# Nanobody variants against a type III secretion protein

The target was a type III secretion protein from Pseudomonadaceae.

Target sequence: MSIHHHEAAQWLQVRGDLYSRAGQPQRGLAMLLLAVRLAPTQPSILRTLIGGFLAAGDGRRALLAIDQLALLEGEKADHQLLRSRALWILNRRDDARECFHRYLAWRTE

Starting nanobody, numbered sequentially along the chain: EVQLLESGGGLVQPGGSLRLSCAASGFTISDYHMSWVRQAPGKGPEWVSGIFALTGTPYYADSVKGRFTISRDNSKNTLYLQMNSLRAEDTAVYYCARVLYSGYKLVIDYRGQGTLVTVSS

All structures and binding outcomes here were computed, and none was measured.

## 1. T57R

There was reason to expect that T57R weakened binding. In the binder's CDR2, both threonine and arginine lay against the target's loop residue Pro40. The long, charged side chain found no new partner, which may have made it costly to accommodate. The starting design remained the parent sequence.

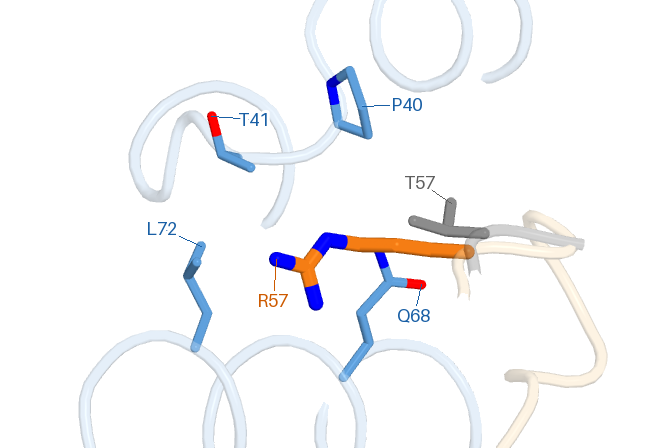
T57R near target Pro40 and Gln68, with the old side chain gray, the new one orange and target residues blue. Throughout, dashed lines are the polar contacts of just the one model drawn; some don't hold up in repeat predictions, and the text doesn't count them.

## 2. H33L+Y104G+V107I

With H33L+Y104G+V107I, predicted binding weakened sharply, and no reliable complex emerged. His33 in CDR1 had touched target Leu64 and hydrogen-bonded to Asp67, a bond leucine cannot supply. In CDR3, Tyr104 had only grazed target Glu75 and Gln80, and Val107 had lacked a lasting contact. H33L was thus a plausible cause, although it was not isolated. The candidate was dropped.

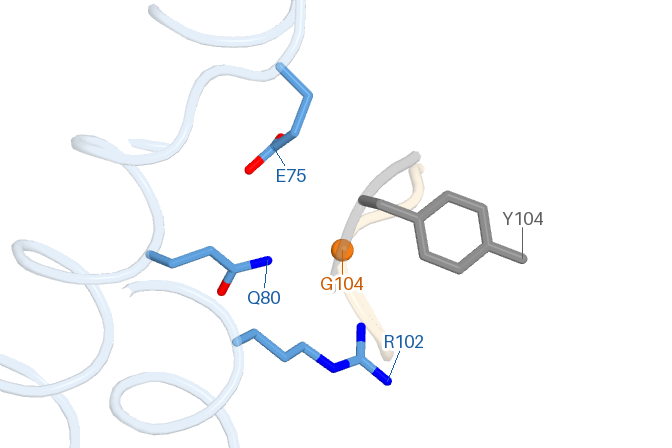
Y104G beside target Glu75, Gln80 and Arg102.

## 3. H33Y+F52H+G103L

When H33Y+F52H+G103L was introduced, modelled binding became far weaker, and the binder's placement was uncertain. Each mutation altered an interface residue: His33 had bonded to target Asp67, Phe52 had rested on target Gln68 and Leu71, and the Gly103 backbone had bonded to target Gln80. Their shares of the loss were unclear, and none was kept.

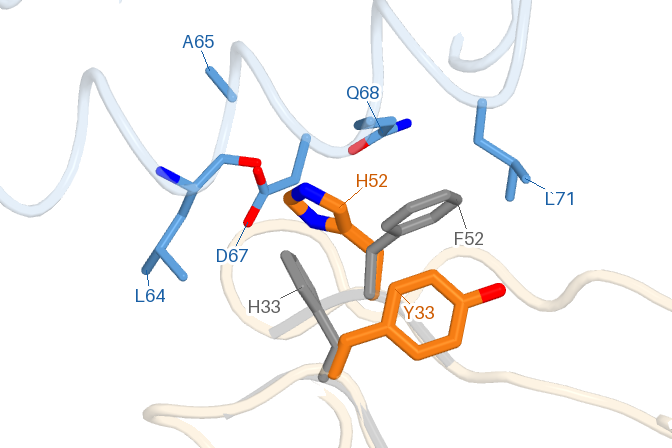
F52H and H33Y laid onto the parent's pose, near target Leu64, Asp67, Gln68 and Leu71.

## 4. H33Y

Following H33Y alone, computed affinity decreased relative to the parent sequence. Tyrosine reached target Leu71 but gave up histidine's contact with Leu64 and hydrogen bond to Asp67. The binder shifted: its Phe52 moved from target Leu71 to Val36, Leu46 and Ala65, its Leu54 left target Ala65, and its Thr55 lost a hydrogen bond to target Gln68. The larger ring apparently did not fit histidine's place, and His33 stayed.

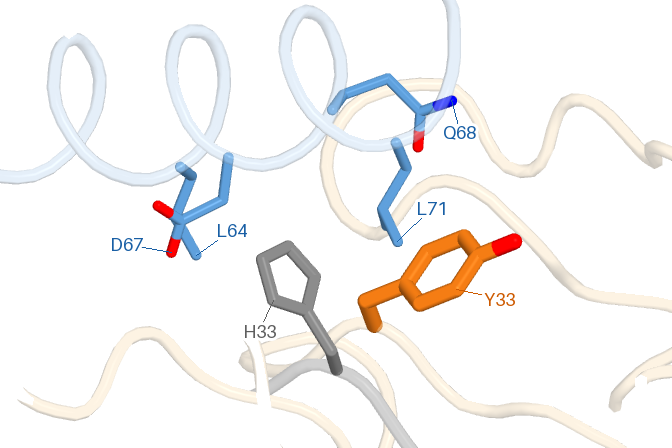
H33Y among target Leu64, Asp67, Gln68 and Leu71.

## 5. F52R

There was reason to expect that F52R made binding much weaker. The binder's phenyl ring had covered Gln68 and Leu71 on a target helix, whereas the arginine variant could not be placed reliably. A flexible, charged side chain was probably a poor substitute for that flat, nonpolar surface. The parent sequence stood.

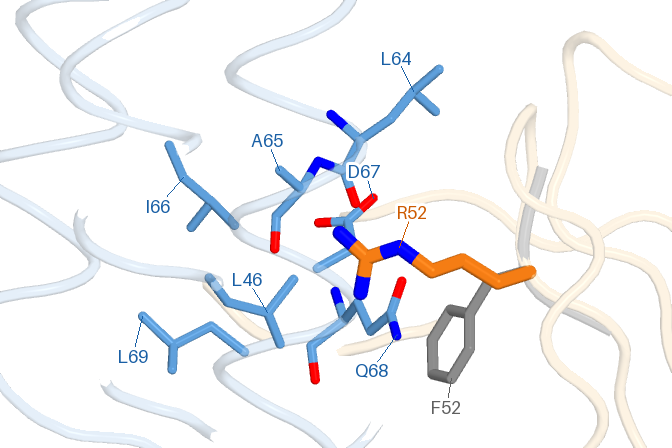
F52R superimposed on the parent's pose, near target Leu46, Leu64, Asp67 and Gln68.

## 6. L106I

With L106I, predicted binding held steady. Leu106 in CDR3 had touched target Asp67, while isoleucine made no persistent contact. Elsewhere, binder Thr57 gained a hydrogen bond to target Gln68. Either these changes offset each other or the lost contact mattered little. The mutation was not carried forward.

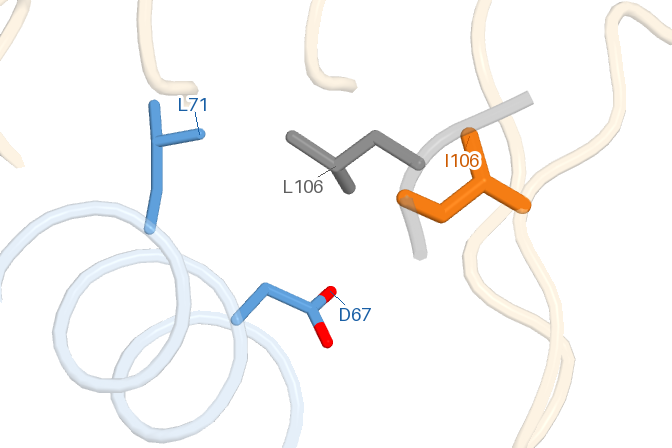
L106I with target Asp67 and Leu71.

## 7. F52I

When F52I was introduced, computed binding fell steeply, leaving no dependable bound arrangement. Isoleucine is nonpolar, so hydrophobicity alone seemed insufficient against target Gln68 and Leu71. Its smaller, branched side chain probably could not reproduce the broad face of a ring. The binder kept Phe52.

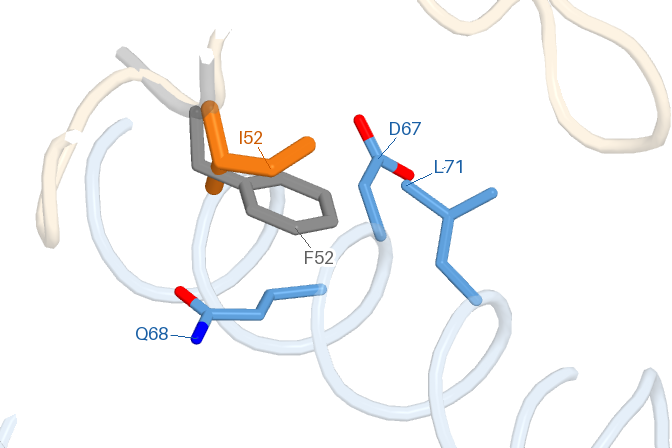
F52I beside target Asp67, Gln68 and Leu71.

## 8. H33M+T57W+Y59W

Following H33M+T57W+Y59W, predicted affinity dropped far below that of the parent sequence, and the complex was poorly defined. Methionine removed the group that had bonded to target Asp67, while tryptophans added bulk where binder Thr57 and Tyr59 had met target Pro40 and Leu71, respectively. Lost bonding, crowding or both could have been responsible. The candidate was set aside.

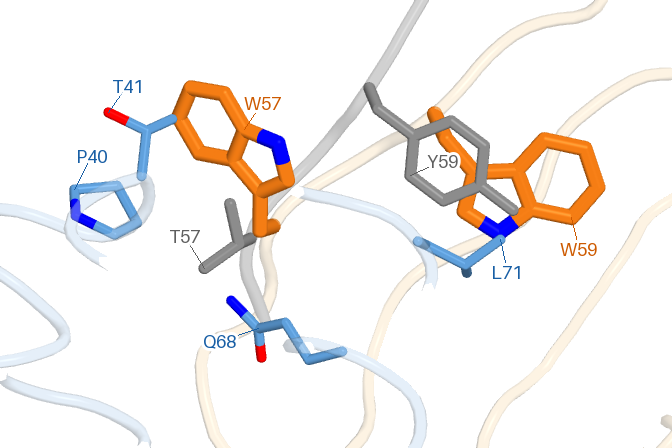
T57W and Y59W near target Pro40, Thr41, Gln68 and Leu71.

## 9. T57N+Y101M+Y104K

There was reason to expect that T57N+Y101M+Y104K strengthened binding. Binder Asn57 stayed against target Pro40 and added a hydrogen bond to Gln68. Met101 kept tyrosine's contact with target Asp67 but not Arg83. Lys104 settled against target Glu75, which tyrosine had only brushed, plausibly helped by their opposite charges.

The binder also shifted, gaining a backbone hydrogen bond from its Thr55 to target Arg37, while its Leu54 left target Ala65 and its Leu106 left target Asp67. No single mutation could be credited, and all three entered the parent sequence.

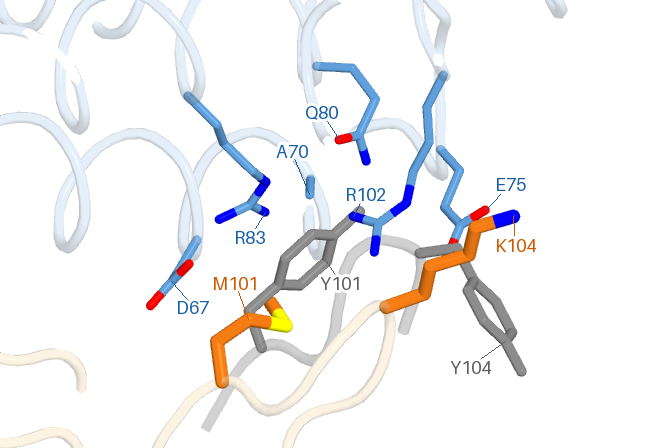
Y101M and Y104K with target Asp67, Glu75, Gln80 and Arg83.

## 10. Y32L

With Y32L, modelled binding weakened. Tyr32 in CDR1 had only skimmed target Arg60, and leucine had no stable partner, yet the binder moved. Its Val99 reached target Leu71 and its Leu106 reached target Asp67 and Ala70, but His33 lost its bond to target Asp67 and Thr55 lost both bonding and packing with target Gln68. Tyrosine may have helped position the binding loops, and it was retained.

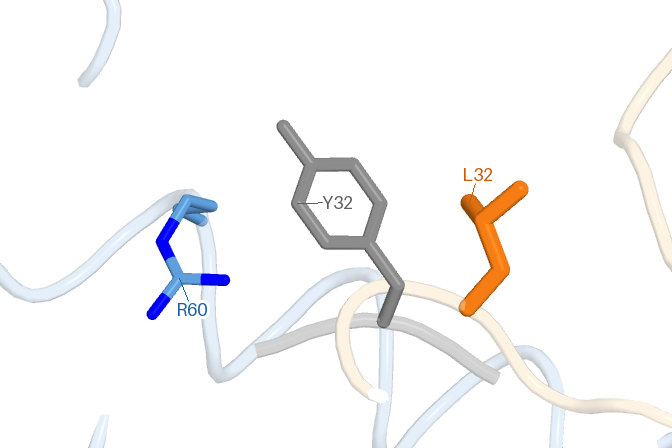
Y32L near target Arg60.

## 11. L54V

When L54V was introduced, predicted binding improved. Like leucine, valine nestled against target Phe53, Arg61 and Leu64. Binder Leu106 gained contact with target Leu71 as binder Tyr59 lost it, and Thr55 gave up its backbone bond to target Arg37. The shorter nonpolar side chain may have fitted this helical patch more comfortably, although the contacts alone did not explain the gain. L54V joined the parent sequence.

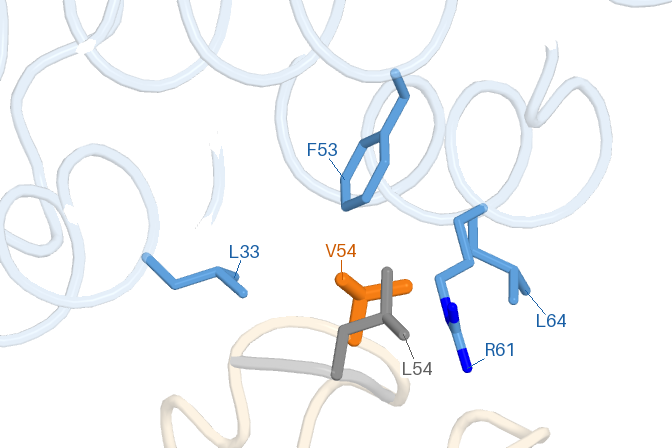
L54V among target Leu33, Phe53, Arg61 and Leu64.

## 12. D31M+V54E+N57W

Following D31M+V54E+N57W, computed affinity decreased greatly from the parent sequence, with no trustworthy placement. Binder Asp31 had only grazed target Arg60 and Leu64. Glu54 brought charge to a largely nonpolar patch, perhaps unfavorably despite the nearby target Arg61. Bulky Trp57 replaced an asparagine that by now bonded to the backbone of target Val36. The effects were not separated, and the candidate was discarded.

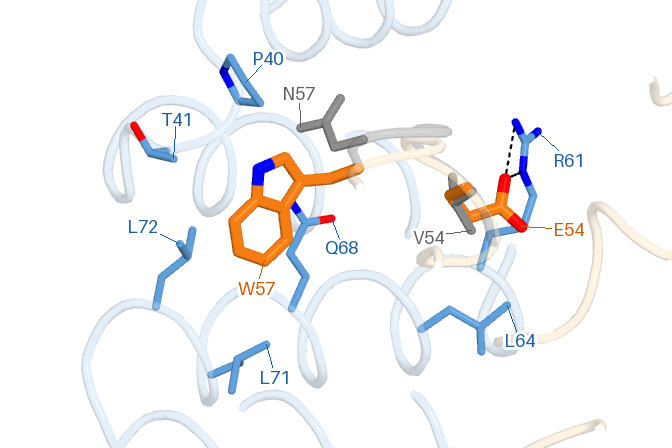
N57W and V54E near target Pro40, Arg61, Leu64 and Gln68.

## 13. N57L

There was reason to expect that N57L weakened binding. Leucine touched target Val36, Arg37 and Pro40, and binder Thr55 regained its backbone bond to Arg37, but asparagine's hydrogen bond to the Val36 backbone disappeared. That polar interaction seemed to be worth more than the added packing. Asn57 remained in the parent sequence.

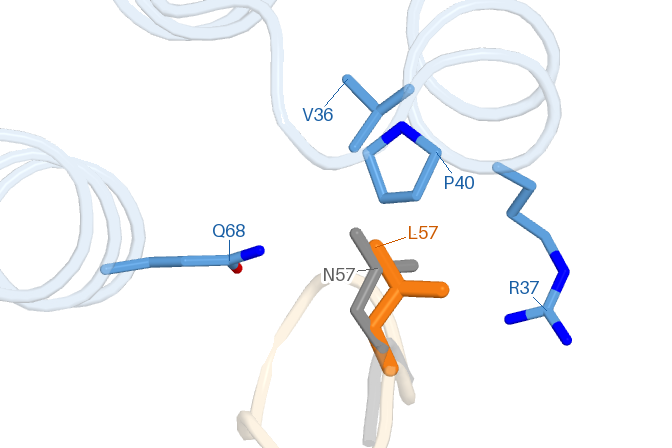
N57L with target Val36, Arg37, Pro40 and Gln68.

## 14. T55W

With T55W, predicted binding weakened severely, and the binder found no convincing position. Its Thr55 had fitted against target Val36 and Gln68 while hydrogen-bonding to the latter. The large indole probably overfilled this space between helices and could not reproduce the bond. The mutation was rejected.

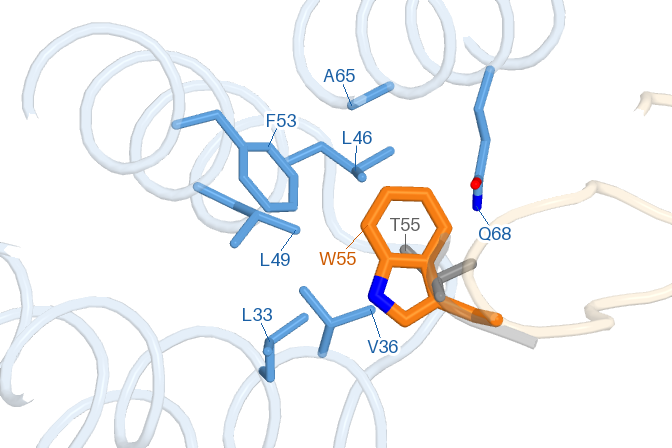
T55W among target Leu33, Val36, Leu46, Leu49 and Gln68.

## 15. T55L

When T55L was introduced, modelled binding again became far weaker, without a well-defined complex. Leucine is much smaller than tryptophan and might have suited target Val36, but it is still larger than threonine and lacks a hydroxyl for target Gln68. Both substitutions suggested a need for compactness, polarity or both. The binder kept Thr55.

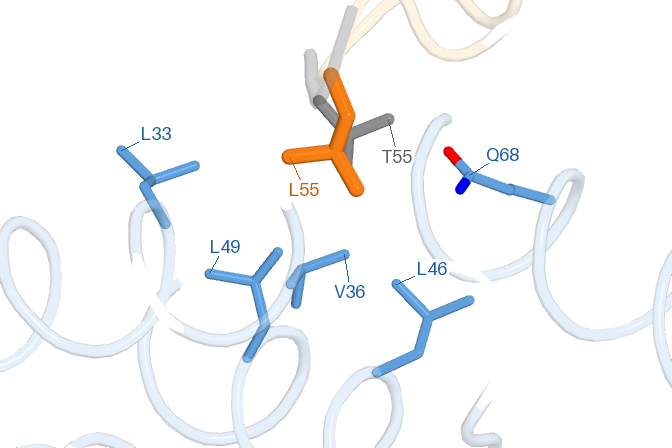
T55L beside target Leu33, Val36, Leu46, Leu49 and Gln68.

## 16. F52V+T55Y+L106P

Following F52V+T55Y+L106P, expected affinity fell far below the parent's, and the new contacts could not be assigned. The binder lost its ring against target Gln68 and Leu71 and gained bulk at position 55, echoing earlier unfavorable single mutations. Proline may also have distorted CDR3 where Leu106 had met target Leu71. None of these mutations was carried forward.

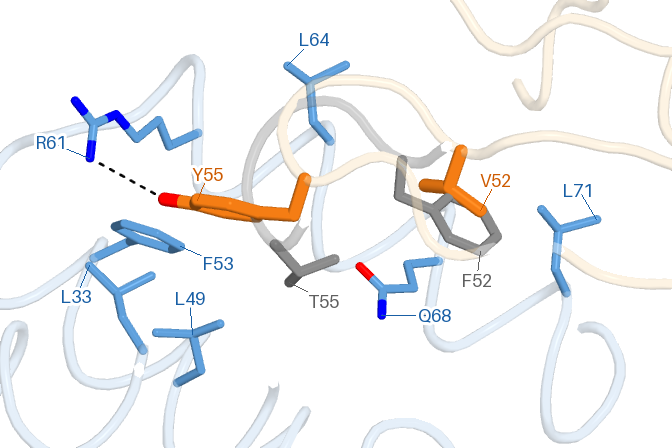
T55Y and F52V near target Phe53, Leu64, Gln68 and Leu71.

## 17. D31H+V54F+N57T

There was reason to expect that D31H+V54F+N57T made binding much weaker, and no reliable geometry resulted. Binder Asp31 had been peripheral. Phe54 may have crowded target Phe53, Arg61 and Leu64, while Thr57 may have been too short to bond with the target's Val36 backbone. Threonine had been tolerated in the starting design, which cast more suspicion on V54F without isolating it. The parent sequence was unchanged.

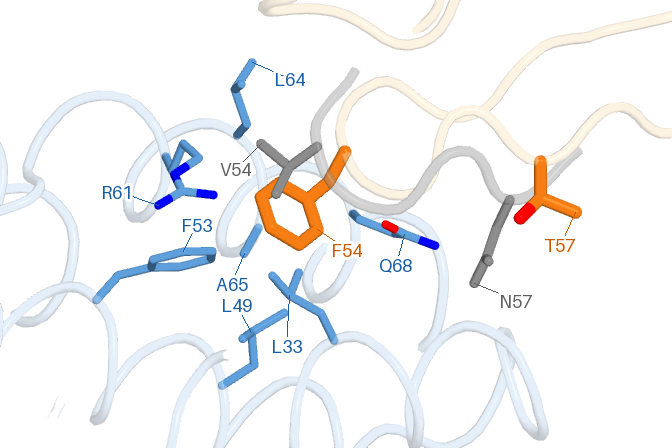
V54F and N57T with target Phe53, Arg61, Leu64 and Gln68.

## 18. F52R

With F52R, this time in the updated parent sequence, computed binding again weakened sharply. Binder Phe52 had still rested on target Gln68 and Leu71, and arginine again left the complex unresolved. The intervening mutations had apparently not reduced the need for the ring, so it stayed.

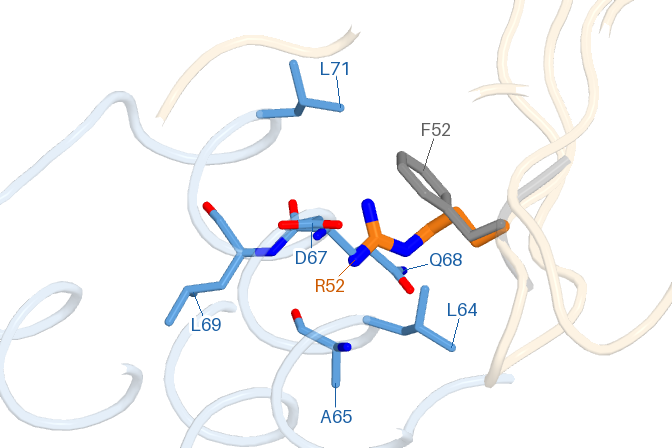
F52R overlaid on the parent's pose, near target Leu64, Asp67, Gln68 and Leu71.

## 19. S102K

When S102K was introduced, predicted binding stayed about the same. Neither serine nor lysine at this CDR3 position engaged the target consistently, so the added charge presumably had nothing to act on. The mutation was not adopted.

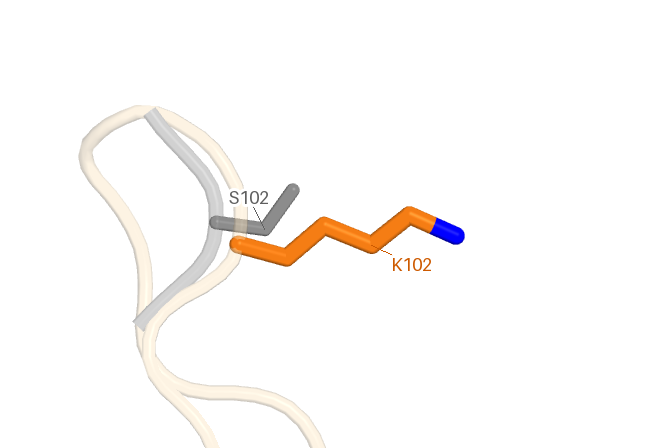
S102K in the binder, with no target residue close enough to be drawn.

## The best design and what the target favors

Candidate 11 ranked best overall. It carried L54V+T57N+Y101M+Y104K and was predicted to bind far better than the starting nanobody.

Final sequence: EVQLLESGGGLVQPGGSLRLSCAASGFTISDYHMSWVRQAPGKGPEWVSGIFAVTGNPYYADSVKGRFTISRDNSKNTLYLQMNSLRAEDTAVYYCARVLMSGKKLVIDYRGQGTLVTVSS

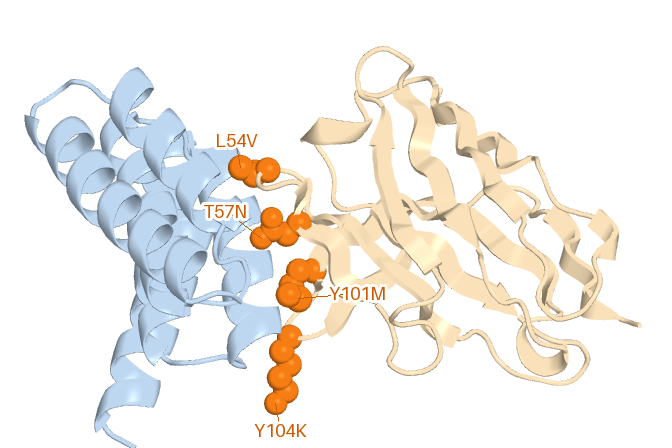
The final complex, with the target pale blue, the binder pale orange and side chains that differ from the start as orange spheres.

The predictions favored an interface built on CDR2 and His33, set against the target helix bearing Leu64, Asp67, Gln68 and Leu71. Binder position 33 was best served by histidine bonding to target Asp67, and position 52 by a phenyl ring over target Gln68 and Leu71. Position 54 suited a compact nonpolar side chain against target Phe53, Arg61 and Leu64. Positions 55 and 57 suited small polar residues, with threonine bonding to target Gln68 and asparagine to the target's Val36 backbone.

In CDR3, the favored design placed Met101 against target Asp67 and Leu71, and Lys104 against target Glu75, although these mutations were assessed only together with T57N. The single substitutions at binder positions 102 and 106 made little difference.

The predictions argued against replacing the binder's Phe52 with a charged or branched side chain, enlarging Thr55, or trading the hydrogen bonds at positions 33 and 57 for packing. They also disfavored replacing the seemingly peripheral Tyr32 with leucine. Charge or aromatic bulk at position 54 looked unfavorable too, though only in combined mutations.